# Nanobody substitutions at a binding site on YbeY

A helix-borne tyrosine, able both to pack through its ring and to hydrogen-bond through its hydroxyl, marks this site on the rRNA maturation RNase YbeY from Candidatus Berkelbacteria.

Target sequence: MIYWHNRTKYNLTQETKSKTGQISRALLADSKKHFIIDVSIVSRTEIKKLNQKYRQKDQATDVLSFSVFNNLSEIAKIDAPALLGEIVICADFVKIENDLTRLFEHGLNHLIGKHHQE

Starting nanobody: QVKLEESGGGLVQAGGSLRLSCAASERIRNLFSMAWFRQAPGAEREFVAVIGWLLGNTYYADSVKGRFTISRDNAKVTVYLQMNNLKREDTAVYFCAVSTKPGWRIFEKDYAYWGQGTQVTVSS

This is the structural model for those sequences.
Amino acid sequence: MIYWHNRTKYNLTQETKSKTGQISRALLADSKKHFIIDVSIVSRTEIKKLNQKYRQKDQATDVLSFSVFNNLSEIAKIDAPALLGEIVICADFVKIENDLTRLFEHGLNHLIGKHHQE
Amino acid sequence: QVKLEESGGGLVQAGGSLRLSCAASERIRNLFSMAWFRQAPGAEREFVAVIGWLLGNTYYADSVKGRFTISRDNAKVTVYLQMNNLKREDTAVYFCAVSTKPGWRIFEKDYAYWGQGTQVTVSS
């Protein structure tokens, strides 16, 4: 389940919500748990503040993710619906729909520990 | 020393409302989120609600969703819990907590600062 928090004027379409839902089901297919993912679409100013406060980097970035779990073994122990974490996407870095779905997938891979250069 | 002070607890009849407050005594470095937990007699402490500090995103335990509302005042470093349609099962000591870990958290081990708790008692 994906909870969207659009804090910008970006036009978040049902098609985009459907595509990100498909991506999440594919990446989480081996689990029978109901996962919750919080996604915020924010301004350049907002993501810069987050990056400064939580990453100590005074610059904007395209996506940030904040994992609830440290590793997959913690996830496997949960008996109830599990919050995986938060993905924060900067609207300024989204020029086409595929940019949003790509940034979402990258953030989700980070939340579940599947990333290449993190 | 950072202290968290809860207030607003008390005795209320079923179906009633209460508003809890929790204020930090001073600024907290690396404040990521503030949350409410509760502990009924003889039970483990359980998660109730959490609010992310910068963006204000919220998450609720299923048992309170739709009845409880968490909110914040960033300037006062204060979190609130509006509790509506209270049930006997909501009777517990309610604790405020602060996480200094990234992301919002639902497990008590992830919380660095805790209040002393405020009693909420719901009579039938």
């Amino acid at each position: 389940m994906i909870y969207w928090h659009n804090r910008t004027k970006y036009n978040l379409t049902q098609e985009t919500k459907s595509k990100t839902g498909q991506i999440s089901r594919a990446l989480l297919a081996d689990s029978k748990k109901h996962f919750i993912i919080d996604v915020s679409i924010v301004s350049r100013t907002e993501i810069k503040k987050l990056n400064q406060k939580y990453r100590q980097k005074d610059q904007a970035t395209d996506v940030l993710s904040f994992s609830v779990f440290n590793n997959l073994s913690e996830i496997a122990k949960i008996d109830a619906p599990a919050l995986l974490g938060e993905i924060v996407i900067c609207a300024d870095f989204v020029k086409i729909e595929n940019d949003l779905t790509r940034l979402f997938e990258h953030g989700l891979n980070h939340l579940i520990g599947k990333h290449h250069q993190e | 020393q950072v202290k968290l002070e809860e207030s607003g607890g008390g005795l209320v009849q079923a179906g009633g409302s209460l508003r809890l407050s929790c204020a930090a005594s001073e600024r907290i470095r690396n404040l990521f989120s503030m949350a409410w937990f509760r502990q009924a007699p003889g039970a483990e402490r359980e998660f109730v609600a959490v609010i992310g500090w910068l963006l204000g995103n919220t998450y609720y335990a299923d048992s309170v969703k739709g009845r409880f509302t968490i909110s914040r005042d960033n300037a006062k470093v204060t979190v609130y819990l509006q509790m509506n349609n209270l049930k006997r099962e909501d009777t517990a000591v309610y604790f405020c907590a602060v996480s200094t870990k990234p992301g919002w958290r639902i497990f008590e081990k992830d919380y660095a600062y805790w209040g002393q708790g405020t009693q909420v008692t719901v009579s039938s």

All structures are predicted, and every binding outcome is computed from their interfaces rather than measured. Numbering is sequential along each chain and follows no antibody scheme.

Initially, the binder's CDR1 residues Leu31 and Phe32 meet that tyrosine, target Tyr54. In CDR2, Leu54 and Leu55 lie against target Leu50, while Asn57 contacts target His5 and Ser40. In CDR3, Trp104 sits against target Asp38, Leu83 and Glu86, and Pro102, Arg105, Phe107 and Lys109 reach target Phe66, Val68, Ile78 and Glu74, respectively. Each candidate is made from and compared with the baseline, the best design so far.

## Candidate 1

The pair p.Leu55Tyr + p.Lys109His is predicted to weaken binding. In the baseline, binder Leu55 nestles among target Arg7, Val42 and Leu50, and binder Lys109 forms a salt bridge with target Glu74. Tyrosine may be too bulky, and a mostly neutral histidine would pair poorly with glutamate, but no reliable pose is available to check either idea.

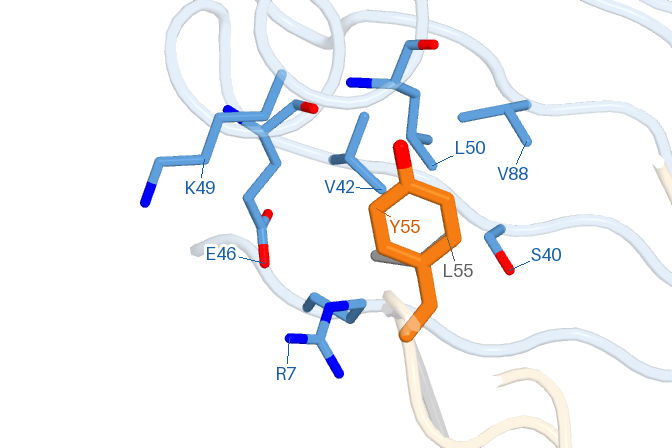
The p.Leu55Tyr substitution is overlaid on the baseline pose, with the old side chain gray, the new one orange and target residues, including Arg7, Val42 and Leu50, blue. Only one of the repeated predictions is pictured each time, with dashes for its possible hydrogen bonds; a bond that most other predictions lack is treated as absent in the text.

## Candidate 2

With p.Leu55Glu + p.Trp104Phe, predicted binding weakens, and the nanobody's placement is uncertain. Glutamate would bring charge into the largely nonpolar surroundings of binder Leu55. Phenylalanine lacks the ring NH that tryptophan can offer target Glu86. Either could contribute.

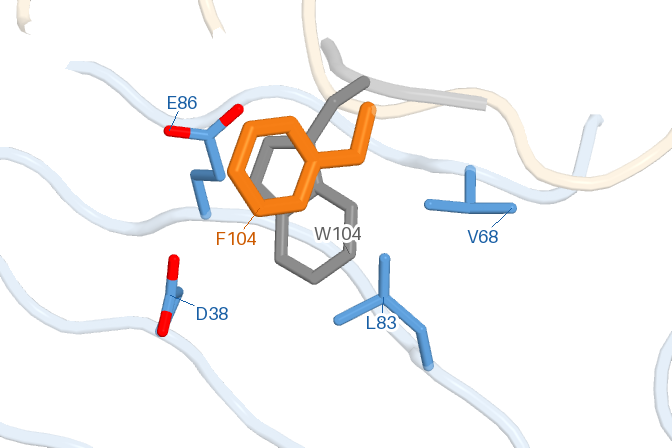
The p.Trp104Phe substitution is overlaid on the baseline pose near target Asp38, Leu83 and Glu86.

## Candidate 3

Together, p.Trp104Arg + p.Arg105Lys are predicted to strengthen binding greatly, and both enter the baseline. Where tryptophan offers packing and a hydrogen bond, binder Arg104 forms salt bridges with target Asp38 and Glu86 while still resting on Leu83. Binder Lys105 hydrogen-bonds to the backbone of target Ser67 and Val68, where arginine only packs against Val68. Charge matching at the acidic pair plausibly helps, although the substitutions are not tested separately.

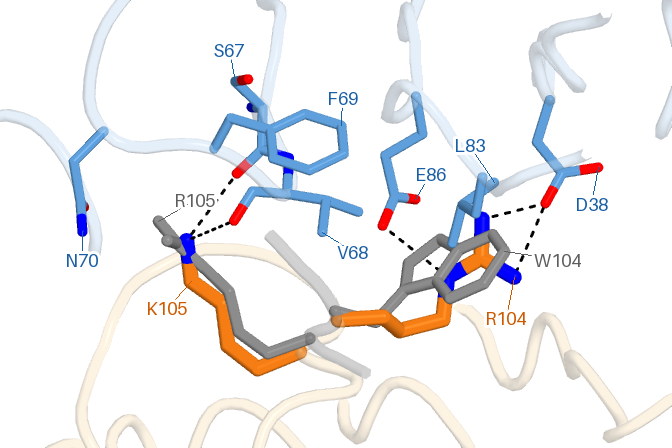
The p.Trp104Arg + p.Arg105Lys substitutions appear with target Asp38, Ser67, Val68 and Glu86.

## Candidate 4

The combination p.Gly103Asp + p.Phe107Arg is predicted to weaken binding sharply and yields no dependable pose. Binder Gly103 grazes target Phe66 and Glu86, so aspartate there could meet both crowding and repulsion. Arginine also seems a poor substitute for binder Phe107 against the hydrophobic target residues Phe69 and Ile78.

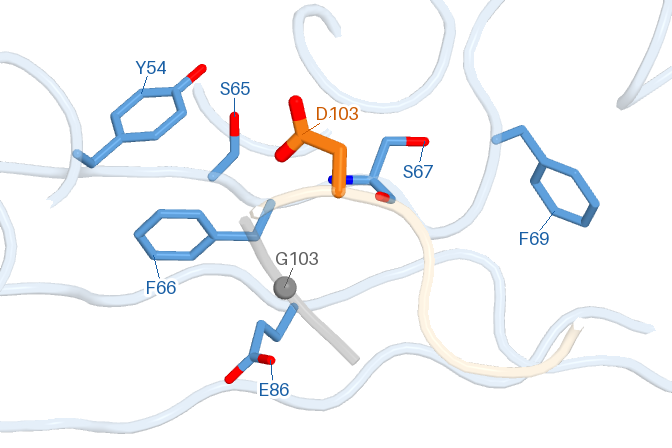
The p.Gly103Asp substitution is overlaid on the baseline pose near target Phe66 and Glu86.

## Candidate 5

For p.Phe32Val + p.Gly103Ala, predicted binding is much weaker, with no well-defined pose. Valine may not reach target Lys53 as binder Phe32 does. At binder position 103, even an added methyl group might crowd the target or restrict a loop conformation that glycine allows.

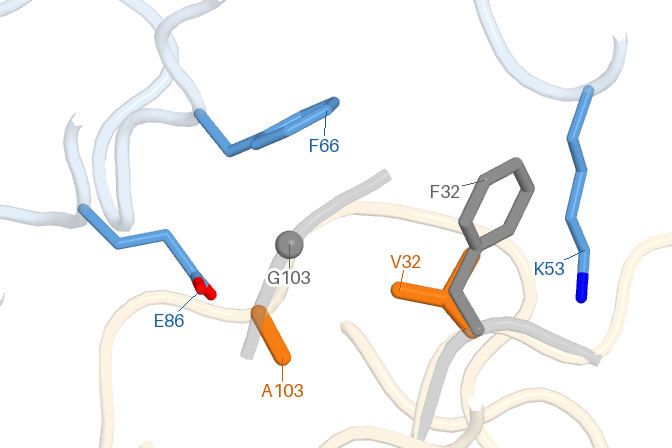
The p.Phe32Val + p.Gly103Ala substitutions are overlaid on the baseline pose near target Lys53, Phe66 and Glu86.

## Candidate 6

Introducing p.Leu31Ala + p.Leu54Asp is predicted to strengthen binding, and this design becomes the baseline. Binder Asp54 gives up leucine's contact with target Lys49, stays against Leu50 and gains a salt bridge with Lys53. An acid appears well suited to this lysine-bearing stretch. Binder residue 31 hydrogen-bonds to target Lys53 through its backbone, a contact that alanine preserves.

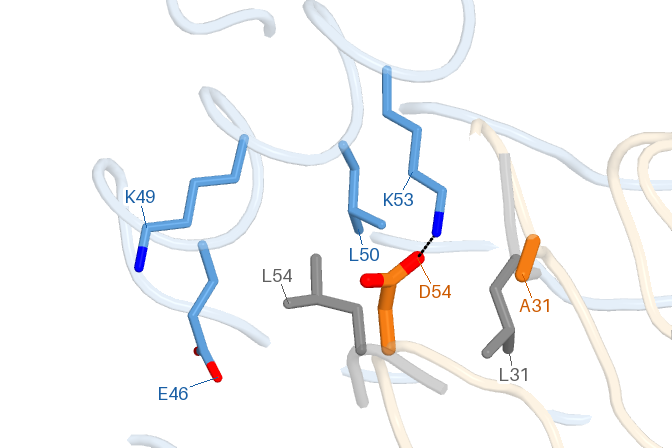
The p.Leu31Ala + p.Leu54Asp substitutions appear with target Lys49, Leu50 and Lys53.

## Candidate 7

The reversion p.Arg104Trp + p.Lys105Arg is predicted to weaken binding greatly. The pose shifts, and binder Trp104 packs broadly and hydrogen-bonds to target Asp38 and Glu86, but cannot form salt bridges. Binder Arg105 loses lysine's hydrogen bonds to target Ser67, Val68 and Asn70. Added packing apparently does not repay these losses.

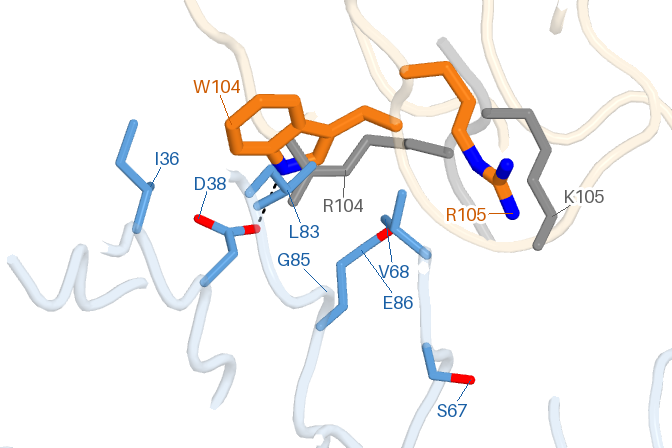
Target Asp38, Val68 and Glu86 are drawn with p.Arg104Trp + p.Lys105Arg.

## Candidate 8

With p.Thr58Asn + p.Phe107Tyr, predicted binding is essentially unchanged, and the baseline stands. Neither side chain at binder position 58 makes a lasting target contact. Binder Tyr107 keeps target Phe69 but loses Ile78, and hydrogen bonds from binder Lys105 and Asp110 to target Asn70 disappear. Retaining an aromatic ring may be sufficient here.

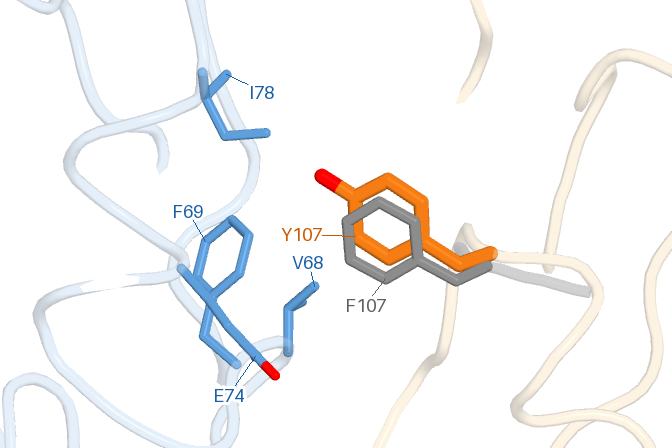
The p.Phe107Tyr substitution appears beside target Phe69 and Ile78.

## Candidate 9

The pair p.Asp54Ile + p.Arg104Leu is predicted to weaken binding severely, and no trustworthy pose emerges. Nonpolar side chains cannot form the salt bridges from binder Asp54 to target Lys53, or from binder Arg104 to target Asp38 and Glu86. Removing both charged anchors is a likely cause.

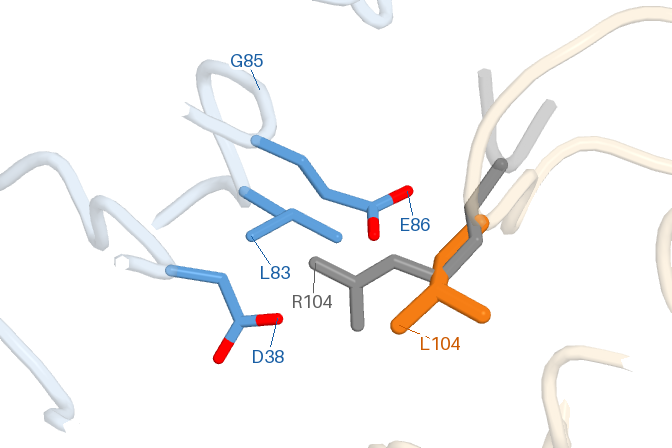
Target Asp38, Leu83 and Glu86 are drawn with p.Arg104Leu.

## Candidate 10

Combining p.Phe32Trp + p.Arg104His leaves predicted binding about the same, and neither substitution is kept. Binder His104 loses arginine's salt bridges, yet touches target Leu83 and hydrogen-bonds to Glu86. Binder Trp32 extends the packing on target Lys53 and Tyr54 to Leu50 and Phe66. The larger ring may offset a loss at position 104.

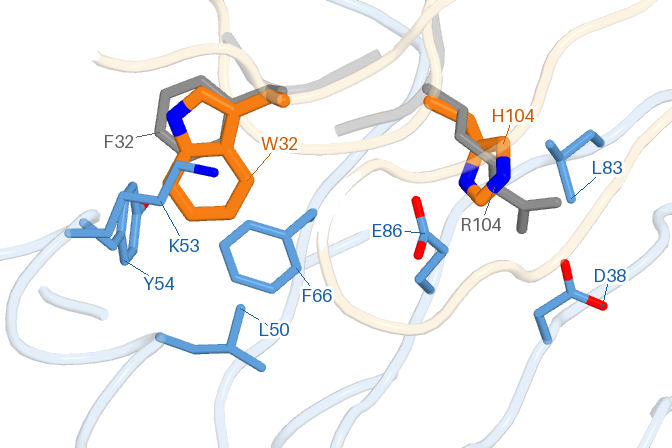
The p.Phe32Trp + p.Arg104His substitutions appear with target Leu50, Tyr54, Phe66 and Glu86.

## Candidate 11

For p.Phe32Glu + p.Arg104Leu, the prediction is a large weakening of binding. Binder Glu32 gains a salt bridge with target Lys53 and a hydrogen bond to Tyr54. Binder Leu104 still lies against target Leu83 and Glu86, but leaves the acidic pair without its countercharge, which may outweigh those gains.

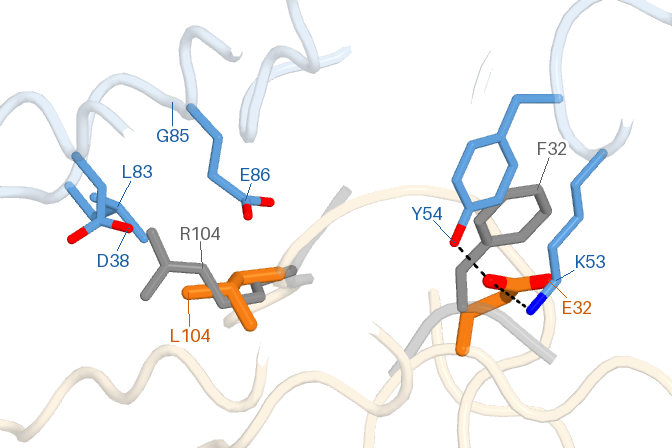
Target Asp38, Lys53, Tyr54 and Glu86 are drawn with p.Phe32Glu + p.Arg104Leu.

## Candidate 12

The pair p.Phe32Ala + p.Lys101Arg is predicted to strengthen binding and is carried forward. Binder Ala32 keeps contact with target Tyr54 but not Lys53, while binder Asp54 now packs against target Tyr54 and hydrogen-bonds to it. Removing the phenyl ring may let the two settle together. Binder residue 101 only brushes target Asn70 before and after, so contacts reveal no role for that change.

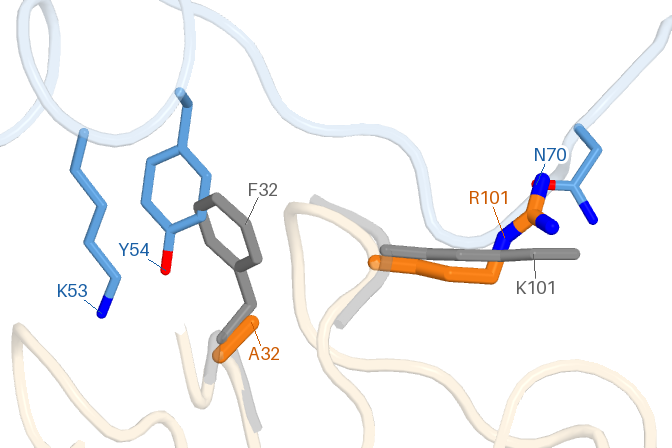
The p.Phe32Ala + p.Lys101Arg substitutions appear with target Lys53, Tyr54 and Asn70.

## Candidate 13

Together, p.Ala32Met + p.Pro102Phe are predicted to weaken binding greatly. Binder Met32 adds contact with target Lys53, but binder Phe102 keeps only target Tyr54, losing proline's contact with Phe66. Binder Asp54 and Arg104 also lose packing against target Tyr54 and Asp38, respectively. Extra bulk, or the loss of proline's rigidity, may disturb these anchors.

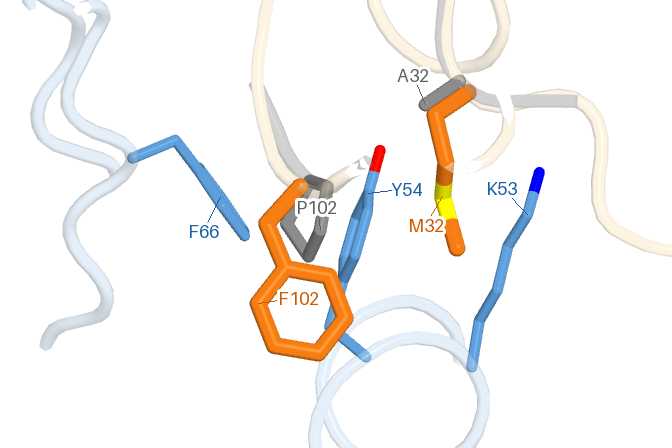
Target Lys53, Tyr54 and Phe66 are drawn with p.Ala32Met + p.Pro102Phe.

## Candidate 14

With p.Asp54Met + p.Arg104His, predicted binding weakens sharply. Binder Met54 still lies against target Leu50, Lys53 and Tyr54, but lacks aspartate's salt bridge and hydrogen bond. Binder His104 hydrogen-bonds to target Glu86 and loses Asp38. Because histidine is tolerated in candidate 10, the difference may lie in losing binder Asp54 or lacking the support of Trp32.

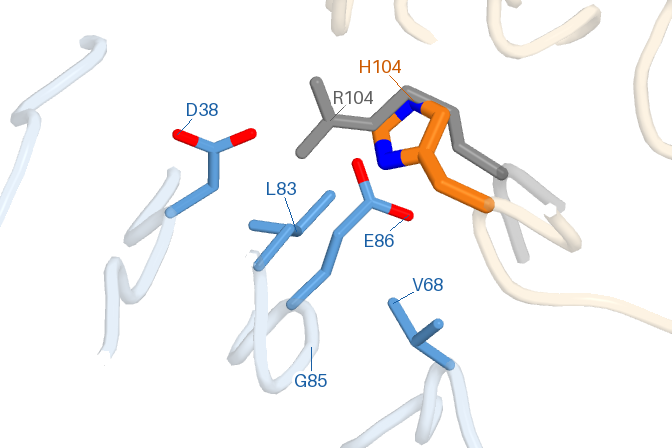
The p.Arg104His substitution appears beside target Asp38, Leu83 and Glu86.

## Candidate 15

Introducing p.Ala32Val + p.Asp54Ala is predicted to weaken binding severely. Binder Val32 touches target Tyr54 as alanine does, whereas binder Ala54 only skims the helix and loses aspartate's polar contacts. The backbone hydrogen bond between binder Leu55 and target Arg7 also disappears. The contacts point to position 54, though a cost from valine is not excluded.

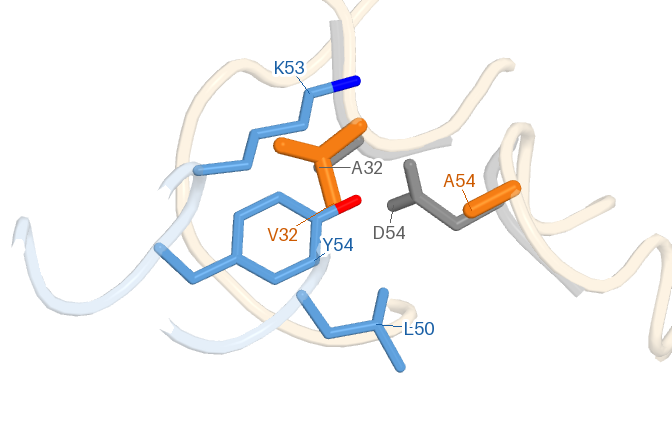
Target Leu50, Lys53 and Tyr54 are drawn with p.Ala32Val + p.Asp54Ala.

## Candidate 16

For p.Asp54Tyr + p.Ile106Trp, much weaker binding is predicted. The binder's new tyrosine preserves packing along the helix without aspartate's polar bonds. Binder Trp106 meets target Ala82 and Leu83 in place of Val68, and neighbouring binder Lys105 loses hydrogen bonds to target Val68 and Asn70. Both larger rings may therefore cost polar contacts.

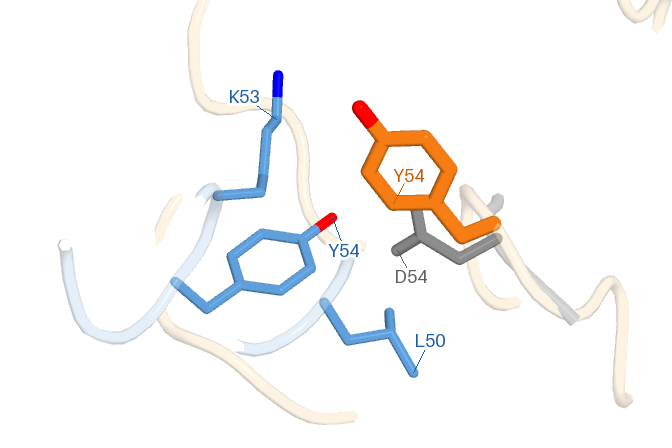
The p.Asp54Tyr substitution appears beside target Leu50, Lys53 and Tyr54.

## Candidate 17

The combination p.Arg104Gly + p.Phe107Trp is predicted to weaken binding. Glycine removes the salt bridges to target Asp38 and Glu86, and the pose shifts. Binder Trp107 keeps target Phe69 and Ile78 and adds Val68 and Ala82. This wider hydrophobic contact may compensate in part.

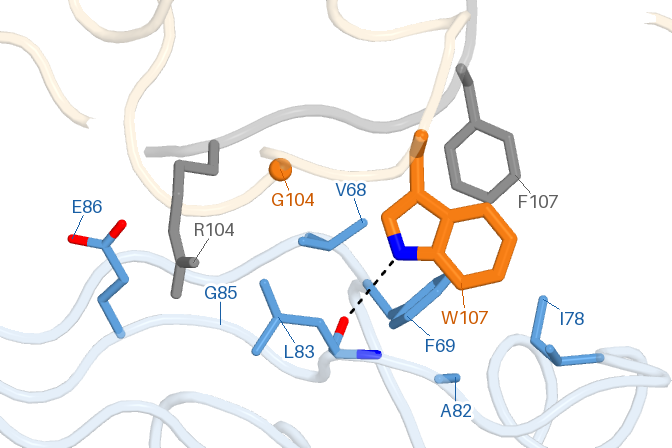
Target Val68, Phe69, Ile78 and Glu86 are drawn with p.Arg104Gly + p.Phe107Trp.

## Final design and site preferences

The best design is candidate 12, predicted to bind far more strongly than the starting nanobody. It carries p.Leu31Ala + p.Phe32Ala + p.Leu54Asp + p.Lys101Arg + p.Trp104Arg + p.Arg105Lys.

Final sequence: QVKLEESGGGLVQAGGSLRLSCAASERIRNAASMAWFRQAPGAEREFVAVIGWDLGNTYYADSVKGRFTISRDNAKVTVYLQMNNLKREDTAVYFCAVSTRPGRKIFEKDYAYWGQGTQVTVSS

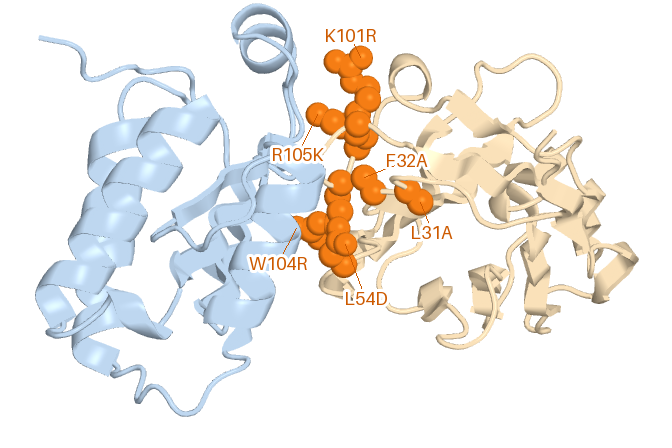
The final complex shows the target in pale blue and the binder in pale orange, with side chains that differ from the start as orange spheres.

Because substitutions come in pairs, preferences at single positions remain inferences. The predictions chiefly favor complementary charges: binder Arg104 facing target Asp38 and Glu86, and binder Asp54 facing target Lys53 and Tyr54. Alongside Arg104, they favor Lys105 as a hydrogen-bond donor to the target backbone at Ser67 and Val68.

Around these anchors, the favored designs keep nonpolar contacts: binder Leu55 against target Leu50, Pro102 against target Tyr54 and Phe66, Ile106 against target Val68, and an aromatic residue at 107 against target Phe69. Alanine suffices at binder position 32, and binder Lys109 remains paired with target Glu74.

The predictions argue against replacing binder Gly103, enlarging Pro102, exchanging Asp54 for a neutral residue or placing leucine at 104. Histidine at 104 breaks even only alongside Trp32 and Asp54. Otherwise, designs that trade the charged anchors for packing are predicted to bind more weakly.